Reading an Acidic, Tryptophan-Centered Surface: Questions on a Nanobody Interface

A tryptophan sits at the center of this site, a greasy patch ringed by acidic side chains. The target is a DUF2442 domain-containing protein from Gammaproteobacteria, and the binder is a nanobody. Every structure and every outcome here is computed by a prediction model; none has been tested at the bench.

Target sequence: MNTPIDLKLDGKTVARITACSYETPWATGKVEFEDQSLFKKLIAVTSMSSFDLEMDELGLEDDEEERIWNSKLGELGISWDDLKLDHDGRWAISPADSDSQPIFSPRFYESGFMDWRQ

Starting nanobody sequence: QVQLQESGGGLVQPGGSLRLSCAASGRLSVSGITGWFRQAPGKGREFVASIYKGSDVTDYTDSVKGRFTISRDNAKNTMYLQMNNLKPEDTATYYCARKKSWLGTLRAEEYEHWGQGTQVTVSS

Folding the sequences together gives this model.
């Protein structure tokens, strides 16, 4: 897959991806956003995935689970609506001179890397 | 073990209204999603609407926005779909479904548990 690759959210290019590697079913690349506020939000949404798995293992009562979950969103500065950034159909990549391809489960890290499934 | 049961389907004239219910057993985590899908004969299951367990944040497919409203009553472990201004193209079997985590998708294949379906027919 030729770099640089355009990363698209809702059909709009939001970042460029370089230094790609692929280990089925996952791809990894270095990602550069112009909008750092968006990048930070995506990192926060990614971290909620790990948090969600940890919470599931605790078997908490509904009220306690809700309280802790909402506290974590507040700590990360994101809303329930921001979790929609992970919705299917919103994300695609476009290699140089190629048609856009949908991608799934994009995850963003403070390291400046992302991974995703094709 | 999670079980889902839809009710409230029926025959209605264009412009009419129906309210579907989805009674659930079993626990859903706060980040889990309950949703409605529909399937017309010869077609795949189409996403209609979804709602989180832990918040009032919802999502809708474009063709039902402004006409359908999803809601929930967590105390009754029940989800609802209020369908107003029904059109013949809304005719389908409607299924409720649940997934454990918000991760991924409005796609049917990501949902873990399904009801048996309730028929909605909008006569022309």
């Amino acid at each position: 897959m030729n770099t640089p690759i355009d990363l698209k959210l809702d059909g709009k290019t939001v970042a460029r991806i370089t230094a790609c590697s692929y280990e089925t079913p996952w791809a990894t690349g270095k990602v550069e956003f112009e909008d750092q506020s968006l990048f930070k939000k995506l990192i926060a949404v990614t971290s909620m995935s790990s948090f969600d798995l940890e919470m599931d293992e605790l078997g908490l009562e509904d009220d306690e689970e809700e309280r802790i979950w909402n506290s974590k969103l507040g700590e990360l500065g994101i809303s329930w609506d921001d979790l929609k950034l992970d919705h299917d159909g919103r994300w695609a990549i476009s290699p140089a001179d190629s048609d856009s391809q949908p991608i799934f489960s994009p995850r963003f890290y403070e390291s400046g890397f992302m991974d995703w499934r094709q | 073990q999670v079980q889902l049961q839809e009710s409230g389907g029926g025959l209605v004239q264009p412009g009419g209204s129906l309210r579907l219910s989805c009674a659930a057993s079993g626990r859903l985590s706060v980040s889990g999603i309950t949703g409605w899908f529909r399937q017309a004969p010869g077609k795949g299951r189409e996403f209609v609407a979804s709602i989180y367990k832990g918040s009032d944040v919802t999502d809708y497919t474009d063709s039902v926005k402004g006409r359908f409203t999803i809601s929930r009553d967590n105390a009754k472990n029940t989800m609802y779909l209020q369908m107003n201004n029904l059109k013949p193209e809304d005719t389908a079997t409607y299924y409720c479904a649940r997934k454990k985590s918000w991760l991924g998708t409005l796609r049917a294949e990501e949902y873990e548990h399904w009801g048996q379906g309730t028929q909605v027919t909008v006569s022309s």

Residues are numbered sequentially along each chain. The central tryptophan is the target's Trp69, with Met48, Trp80 and Leu83 nearby and Asp52, Asp56, Asp62, Glu65 and Glu66 supplying negative charge. In the starting model, the binder's CDR1 places Arg27 against Asp62 and Glu65, and Val30 and Ser31 against Trp69. CDR2 lies over Trp80, and CDR3 reaches from Asp56 across to Asp88. Each variant below is built on the incumbent, the best design so far.

Consider Trp102Phe with Glu110Trp, both in CDR3. Trp102 packs against the target's Met48, Trp69, Leu83 and Asp86, while Glu110 has no lasting contact. Does the pair raise, lower, or preserve binding to the target? It is predicted to raise it, and both replacements are carried forward. Phe102 keeps all those contacts and adds Ser49 and Asp52; Trp110 only grazes Asp88. A smaller aromatic ring may suit this mostly nonpolar pocket better, though the two replacements are not tested apart.

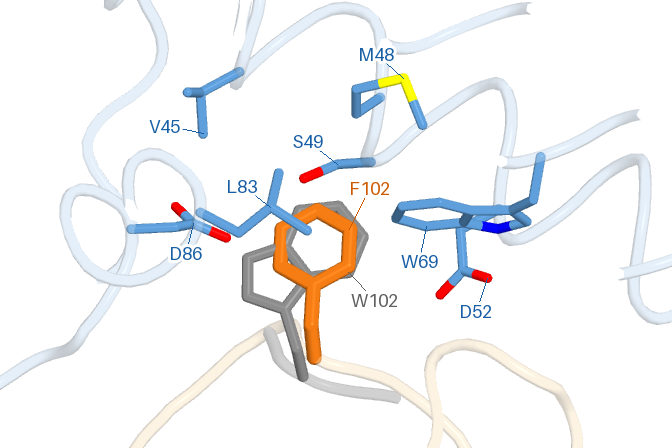
Trp102Phe with the target's Val45, Met48, Ser49, Asp52, Trp69, Leu83 and Asp86; the old side chain is gray, the new one orange and the target's residues blue. Only one of the repeated predictions is pictured each time, with dashes for its possible hydrogen bonds; some don't hold up in repeat predictions, and the text doesn't count them.

Next come Gly54Leu in CDR2 and Gly104Asn and Leu106Val in CDR3. Gly54 lightly touches the target's Glu66 and Trp80, Gly104 makes a backbone-to-backbone hydrogen bond with Asp88, and Leu106 brushes His87. Is this a gain-of-affinity variant? No, a large loss of affinity is predicted, and the incumbent stays. The model no longer places the binder reliably, so there are no new contacts to interpret. Side chains added at two glycines may be hard to accommodate, but the variant cannot say which replacement matters.

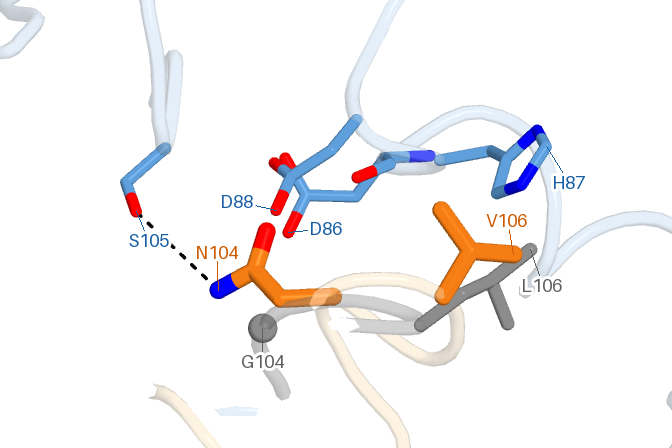
Gly104Asn and Leu106Val near the target's Asp86, His87, Asp88 and Ser105.

Now take Gly54Tyr in CDR2 with Lys100Arg and Ser101Asp in CDR3. Gly54 and Lys100 make only slight contacts, with Glu66 and Trp80 and with Asp56 respectively; Ser101 hydrogen-bonds to the target's Asp52. Might this variant be expected to bind the target more poorly? Yes, poorer binding is predicted, and the incumbent stays. Tyr54 gains hydrogen bonds to Asp62 and Glu65, yet the whole pose shifts, Arg27 trades Asp62 for Asp56, and Asp101 holds nothing steadily. One plausible cause is repulsion between an acidic residue 101 and this acidic surface.

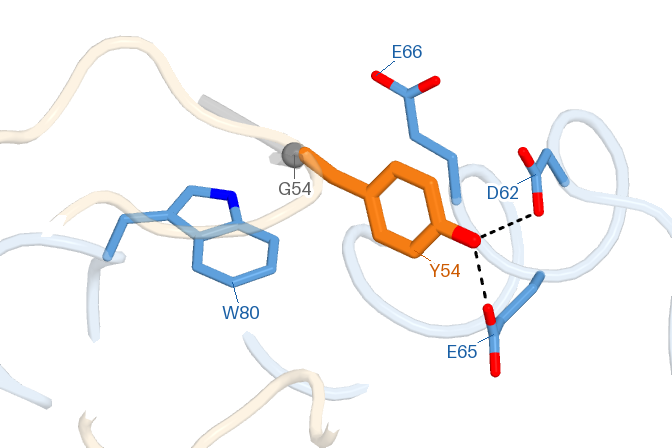
Gly54Tyr beside the target's Asp62, Glu65, Glu66 and Trp80.

The next variant joins Thr58Ser in CDR2 to Ser101Tyr and Leu103Thr in CDR3. The backbone of residue 58 hydrogen-bonds to the target's Lys84, Ser101 hydrogen-bonds to Asp52, and Leu103 lightly meets Ser49 and Asp86. Is the combination deleterious to binding of the target? No, it is predicted to be advantageous, and all three replacements join the incumbent. The bond from residue 58 persists, Thr103 packs on Asp86, and Tyr101 packs on Asp52, Leu53 and Asp56 while hydrogen-bonding to Asp56. Tyrosine plausibly helps by pairing an aromatic surface with a polar hydroxyl.

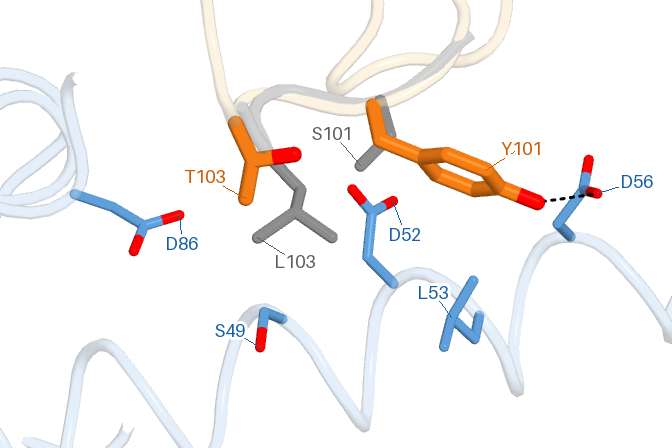
Ser101Tyr and Leu103Thr near the target's Ser49, Asp52, Leu53, Asp56 and Asp86.

Consider Ser58Ile in CDR2 with Lys100Arg and Leu106Tyr in CDR3. Ser58 offers its backbone bond to Lys84, Lys100 forms a salt bridge with the target's Asp56, and Leu106 grazes Asp88. Does this raise, lower, or preserve binding? It is predicted to lower it greatly, so the incumbent stays. Ile58 and Arg100 keep the old contacts and Tyr106 packs on His87, but the neighboring Thr105 loses its hydrogen bond to His87. That one loss hardly explains so large a drop.

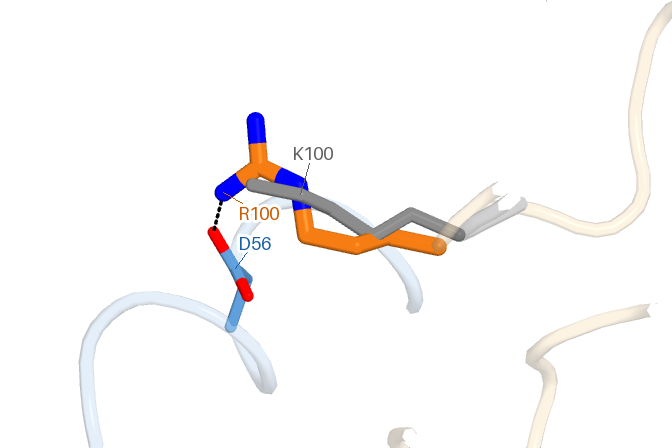
Lys100Arg facing the target's Asp56.

Ser29Arg in CDR1 is now paired with Asp59Asn in CDR2. Ser29 only brushes the target's Glu65, while Asp59 hydrogen-bonds to His87 and packs on it and Lys84. Is this a gain-of-affinity variant? Yes, improved affinity is predicted, and both replacements are kept. Arg29 forms salt bridges with Asp52, Asp56 and Glu65 and hydrogen-bonds to the backbone of Asp52; Asn59 retains its bond to His87. The likely benefit is positive charge placed among acids, though Asp59Asn may contribute.

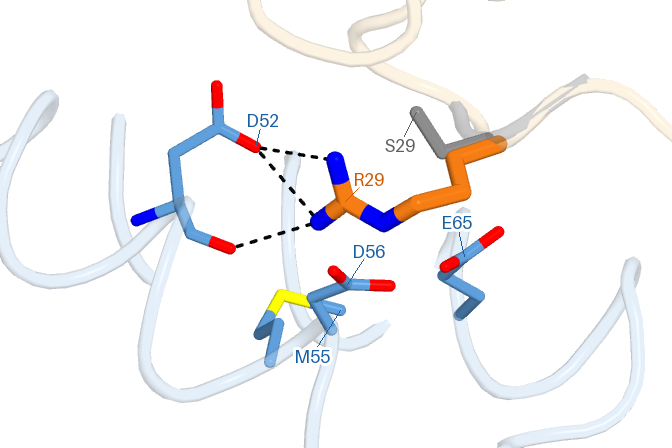
Ser29Arg among the target's Asp52, Met55, Asp56 and Glu65.

Suppose Tyr52Ser and Asn59Arg in CDR2 accompany Tyr101Asn in CDR3. Tyr52 packs on the target's Trp80, Asn59 bonds to His87, and Tyr101 covers Asp52, Leu53 and Asp56, with a hydrogen bond to Asp56. Might this variant be expected to bind more poorly? Yes, much poorer binding is predicted, and the incumbent stays. Arg59 gains a salt bridge with Asp88, but Ser52 and Asn101 scarcely reach their old partners. Losing two aromatic side chains probably outweighs the new charge pair.

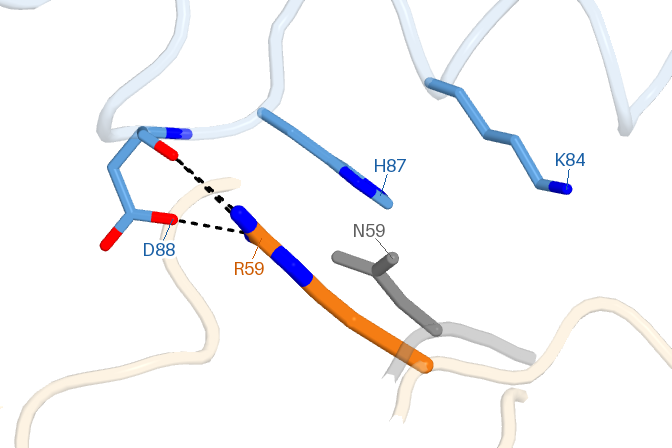
Asn59Arg near the target's Lys84, His87 and Asp88.

Val30Leu in CDR1, Ser58Gly in CDR2 and Tyr101Phe in CDR3 come next. Val30 packs on the target's Glu65, Glu66, Trp69 and Trp80, Ser58 holds Lys84 through its backbone, and Tyr101 has the contacts just described. Is the trio deleterious to binding of the target? Yes, strongly so by prediction, and the incumbent stays. Leu30 and Gly58 preserve their contacts; Phe101 still packs but lacks the hydrogen bond to Asp56. The missing hydroxyl may contribute, though the contacts leave much of the drop unexplained.

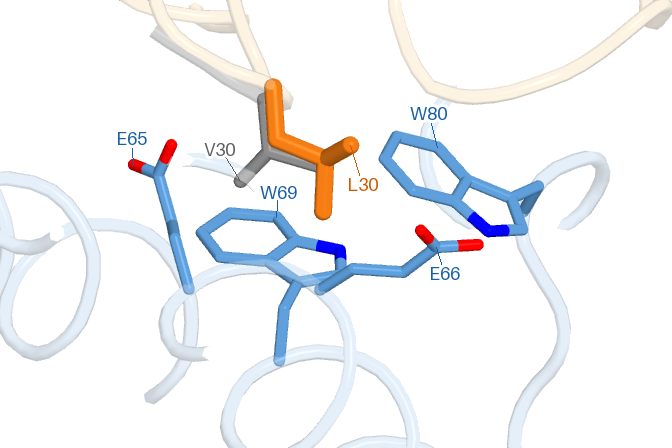
Val30Leu against the target's Glu65, Glu66, Trp69 and Trp80.

Consider Tyr52Thr in CDR2 with Phe102Leu and Leu106Ile in CDR3. Tyr52 packs on the target's Trp80, Leu106 on His87, and Phe102 fills a pocket lined by Val45, Met48, Ser49, Asp52, Trp69, Leu83 and Asp86. Does this raise, lower, or preserve binding? A large reduction is predicted, and the incumbent stays. Thr52 still meets Trp80 and Ile106 moves to Asp88, but Leu102 packs only on Trp69 and Leu83. Without an aromatic ring, residue 102 probably fills the pocket less well.

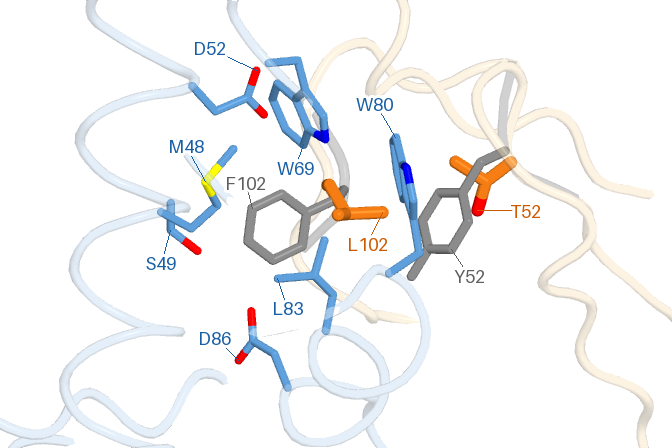
Phe102Leu and Tyr52Thr with the target's Met48, Ser49, Asp52, Trp69, Trp80, Leu83 and Asp86.

Ser31Asp in CDR1 is combined with Val57Leu in CDR2. Ser31 hydrogen-bonds to the target's Asp52 and packs on Trp69; Val57 packs on Trp80. Is this a gain-of-affinity variant? No, it is predicted to reduce affinity sharply, and the incumbent stays. Leu57 reaches Trp80, Asp81 and Lys84, but Asp31 sits close to Asp52, an acid beside an acid. That repulsion is a reasonable suspect, with Val57Leu not excluded.

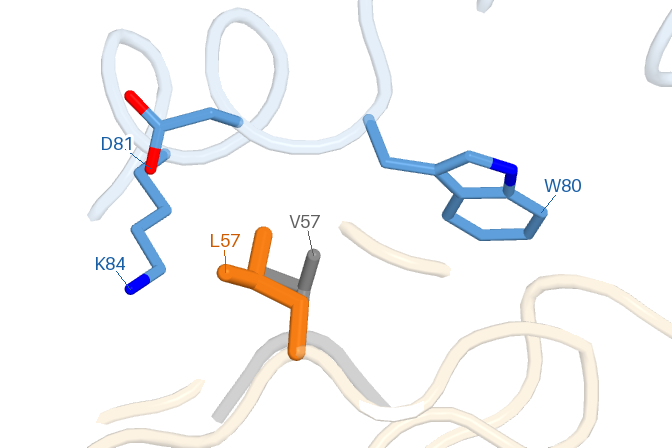
Val57Leu near the target's Trp80, Asp81 and Lys84.

Val57Leu returns, now with Phe102Tyr and Arg107Trp in CDR3. Val57 packs on the target's Trp80, Phe102 occupies its pocket, and Arg107 packs on Asp88. Might this variant be expected to bind more poorly? Yes, far poorer binding is predicted, and the incumbent stays. Leu57 again spreads onto Asp81 and Lys84, Trp107 adds Phe104, and Tyr102 hydrogen-bonds to the backbone of Val45 and Ser49 while packing on fewer residues. A polar hydroxyl may be unwelcome in that pocket, but three changes are entangled.

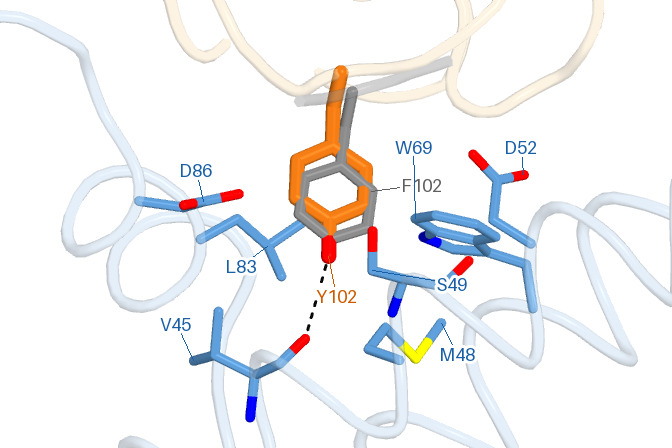
Phe102Tyr with the target's Val45, Met48, Ser49, Asp52, Trp69, Leu83 and Asp86.

What of Arg27Ser in CDR1 with Ser55Gly in CDR2? Arg27 makes salt bridges with the target's Asp62 and Glu65 and hydrogen-bonds to the backbone of Leu60; Ser55 packs on Trp80. Is the pair deleterious to binding of the target? Yes, severely so by prediction, and the incumbent stays. Ser27 makes no lasting contact, and Gly55 hardly meets Trp80. Removing a positive charge that faces two acids is the likelier cause.

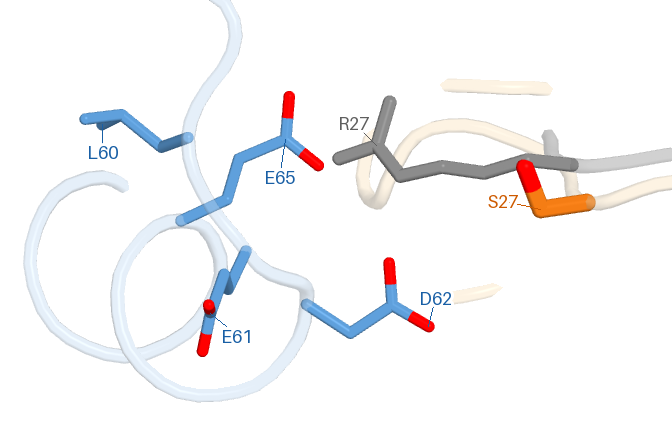
Arg27Ser near the target's Leu60, Glu61, Asp62 and Glu65.

Consider three CDR3 replacements: Phe102Trp, Leu106Asp and Trp110Phe. Phe102 fills its pocket and makes a backbone hydrogen bond to the target's Asp52, Leu106 packs on His87, and Trp110 grazes Asp88. Does this raise, lower, or preserve binding? It is predicted to lower it greatly, so the incumbent stays. Trp102 touches the same pocket residues but loses the backbone bond, Phe110 still only grazes Asp88, and Asp106 lies close to Asp88. Repulsion between those two acids may contribute, alongside the bulkier ring at 102.

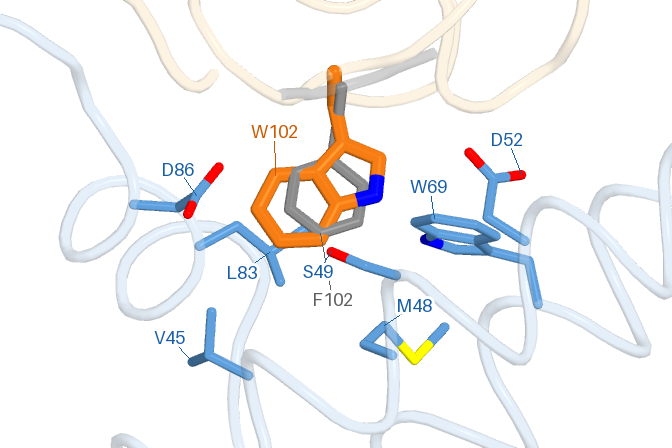
Phe102Trp with the target's Val45, Met48, Ser49, Asp52, Trp69, Leu83 and Asp86.

Phe102Tyr reappears in CDR3, this time beside Thr103Trp. Phe102 sits in its pocket, and Thr103 packs on the target's Asp86. Is this a gain-of-affinity variant? No, reduced affinity is predicted, and the incumbent stays. Tyr102 again bonds to the backbone of Val45 and Ser49, Trp103 turns to Ser49, Asp52 and Leu53, and Asn59 loses its bond to His87. The tyrosine's added polarity is again a possible cost, inseparable here from the large new tryptophan.

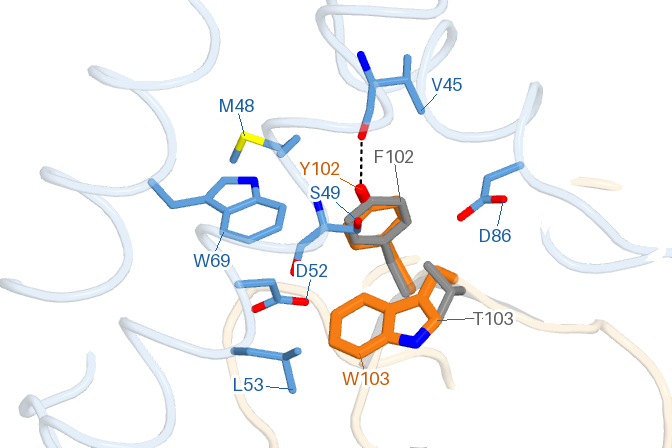
Phe102Tyr and Thr103Trp near the target's Val45, Met48, Ser49, Asp52, Leu53, Trp69 and Asp86.

Finally, take Arg29Lys and Ile33Val in CDR1 with Leu106Gly in CDR3. Arg29 bridges the target's Asp52, Asp56 and Glu65, Ile33 has no lasting contact, and Leu106 packs on His87. Might this variant be expected to bind more poorly? No, better binding is predicted, and all three replacements are adopted. Lys29 keeps Asp52 and Asp56 but releases Glu65, Val33 still touches nothing steadily, and Gly106 barely meets His87 and Asp88. Framework residue Phe47 now packs on His87, yet Lys53 loses its salt bridge with Asp62. Lysine preserves the useful charge, but the contacts do not clearly explain the gain.

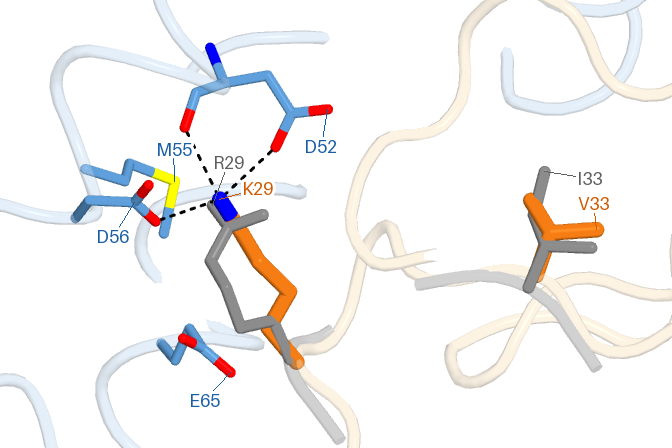
Arg29Lys and Ile33Val near the target's Asp52, Met55, Asp56 and Glu65.

This last variant is the best design overall, with predicted binding far better than the starting nanobody's.

Best nanobody sequence: QVQLQESGGGLVQPGGSLRLSCAASGRLKVSGVTGWFRQAPGKGREFVASIYKGSDVSNYTDSVKGRFTISRDNAKNTMYLQMNNLKPEDTATYYCARKKYFTGTGRAEWYEHWGQGTQVTVSS

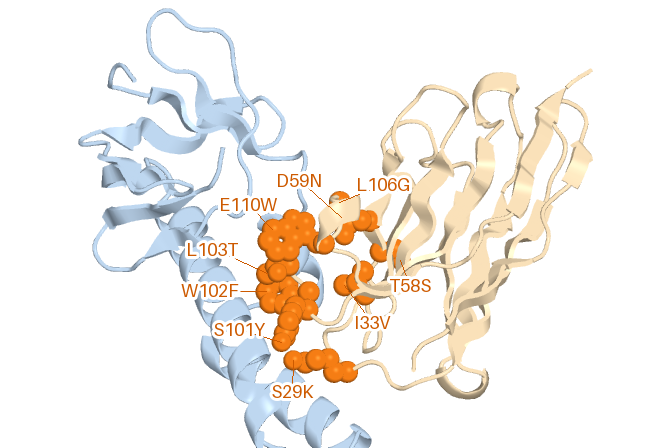
The whole final complex, with the target pale blue, the binder pale orange, and the side chains that differ from the starting design shown as orange spheres.

What does this target want from a binder? The predictions favor positive charge in CDR1: arginine at 27 facing Asp62 and Glu65, and arginine or lysine at 29 facing Asp52 and Asp56. They favor phenylalanine at 102 for the pocket around Trp69; tryptophan, leucine and tyrosine there all appear in weaker variants, though always with other changes. Tyrosine at 101 is favored for joining contact with Leu53 to a hydrogen bond with Asp56, and tyrosine at 52 for covering Trp80.

Elsewhere, modest side chains do well. Val30 and Val57 lie against the tryptophans, and leucine at 57 accompanies large losses twice despite touching more of the target. Serine at 58, asparagine at 59 and threonine at 103 all arrive in improved variants, and residue 106 seems to need no large side chain, since glycine is accepted there. Glycine at 54 is best left alone, as both larger replacements accompany losses.

Above all, the predictions advise against new acids facing this acidic surface: aspartate at 31, 101 or 106 appears only in weaker variants. Because most replacements are tested in company, these are leanings rather than proofs. Extra contacts alone are also a poor guide, since several weaker variants gain some.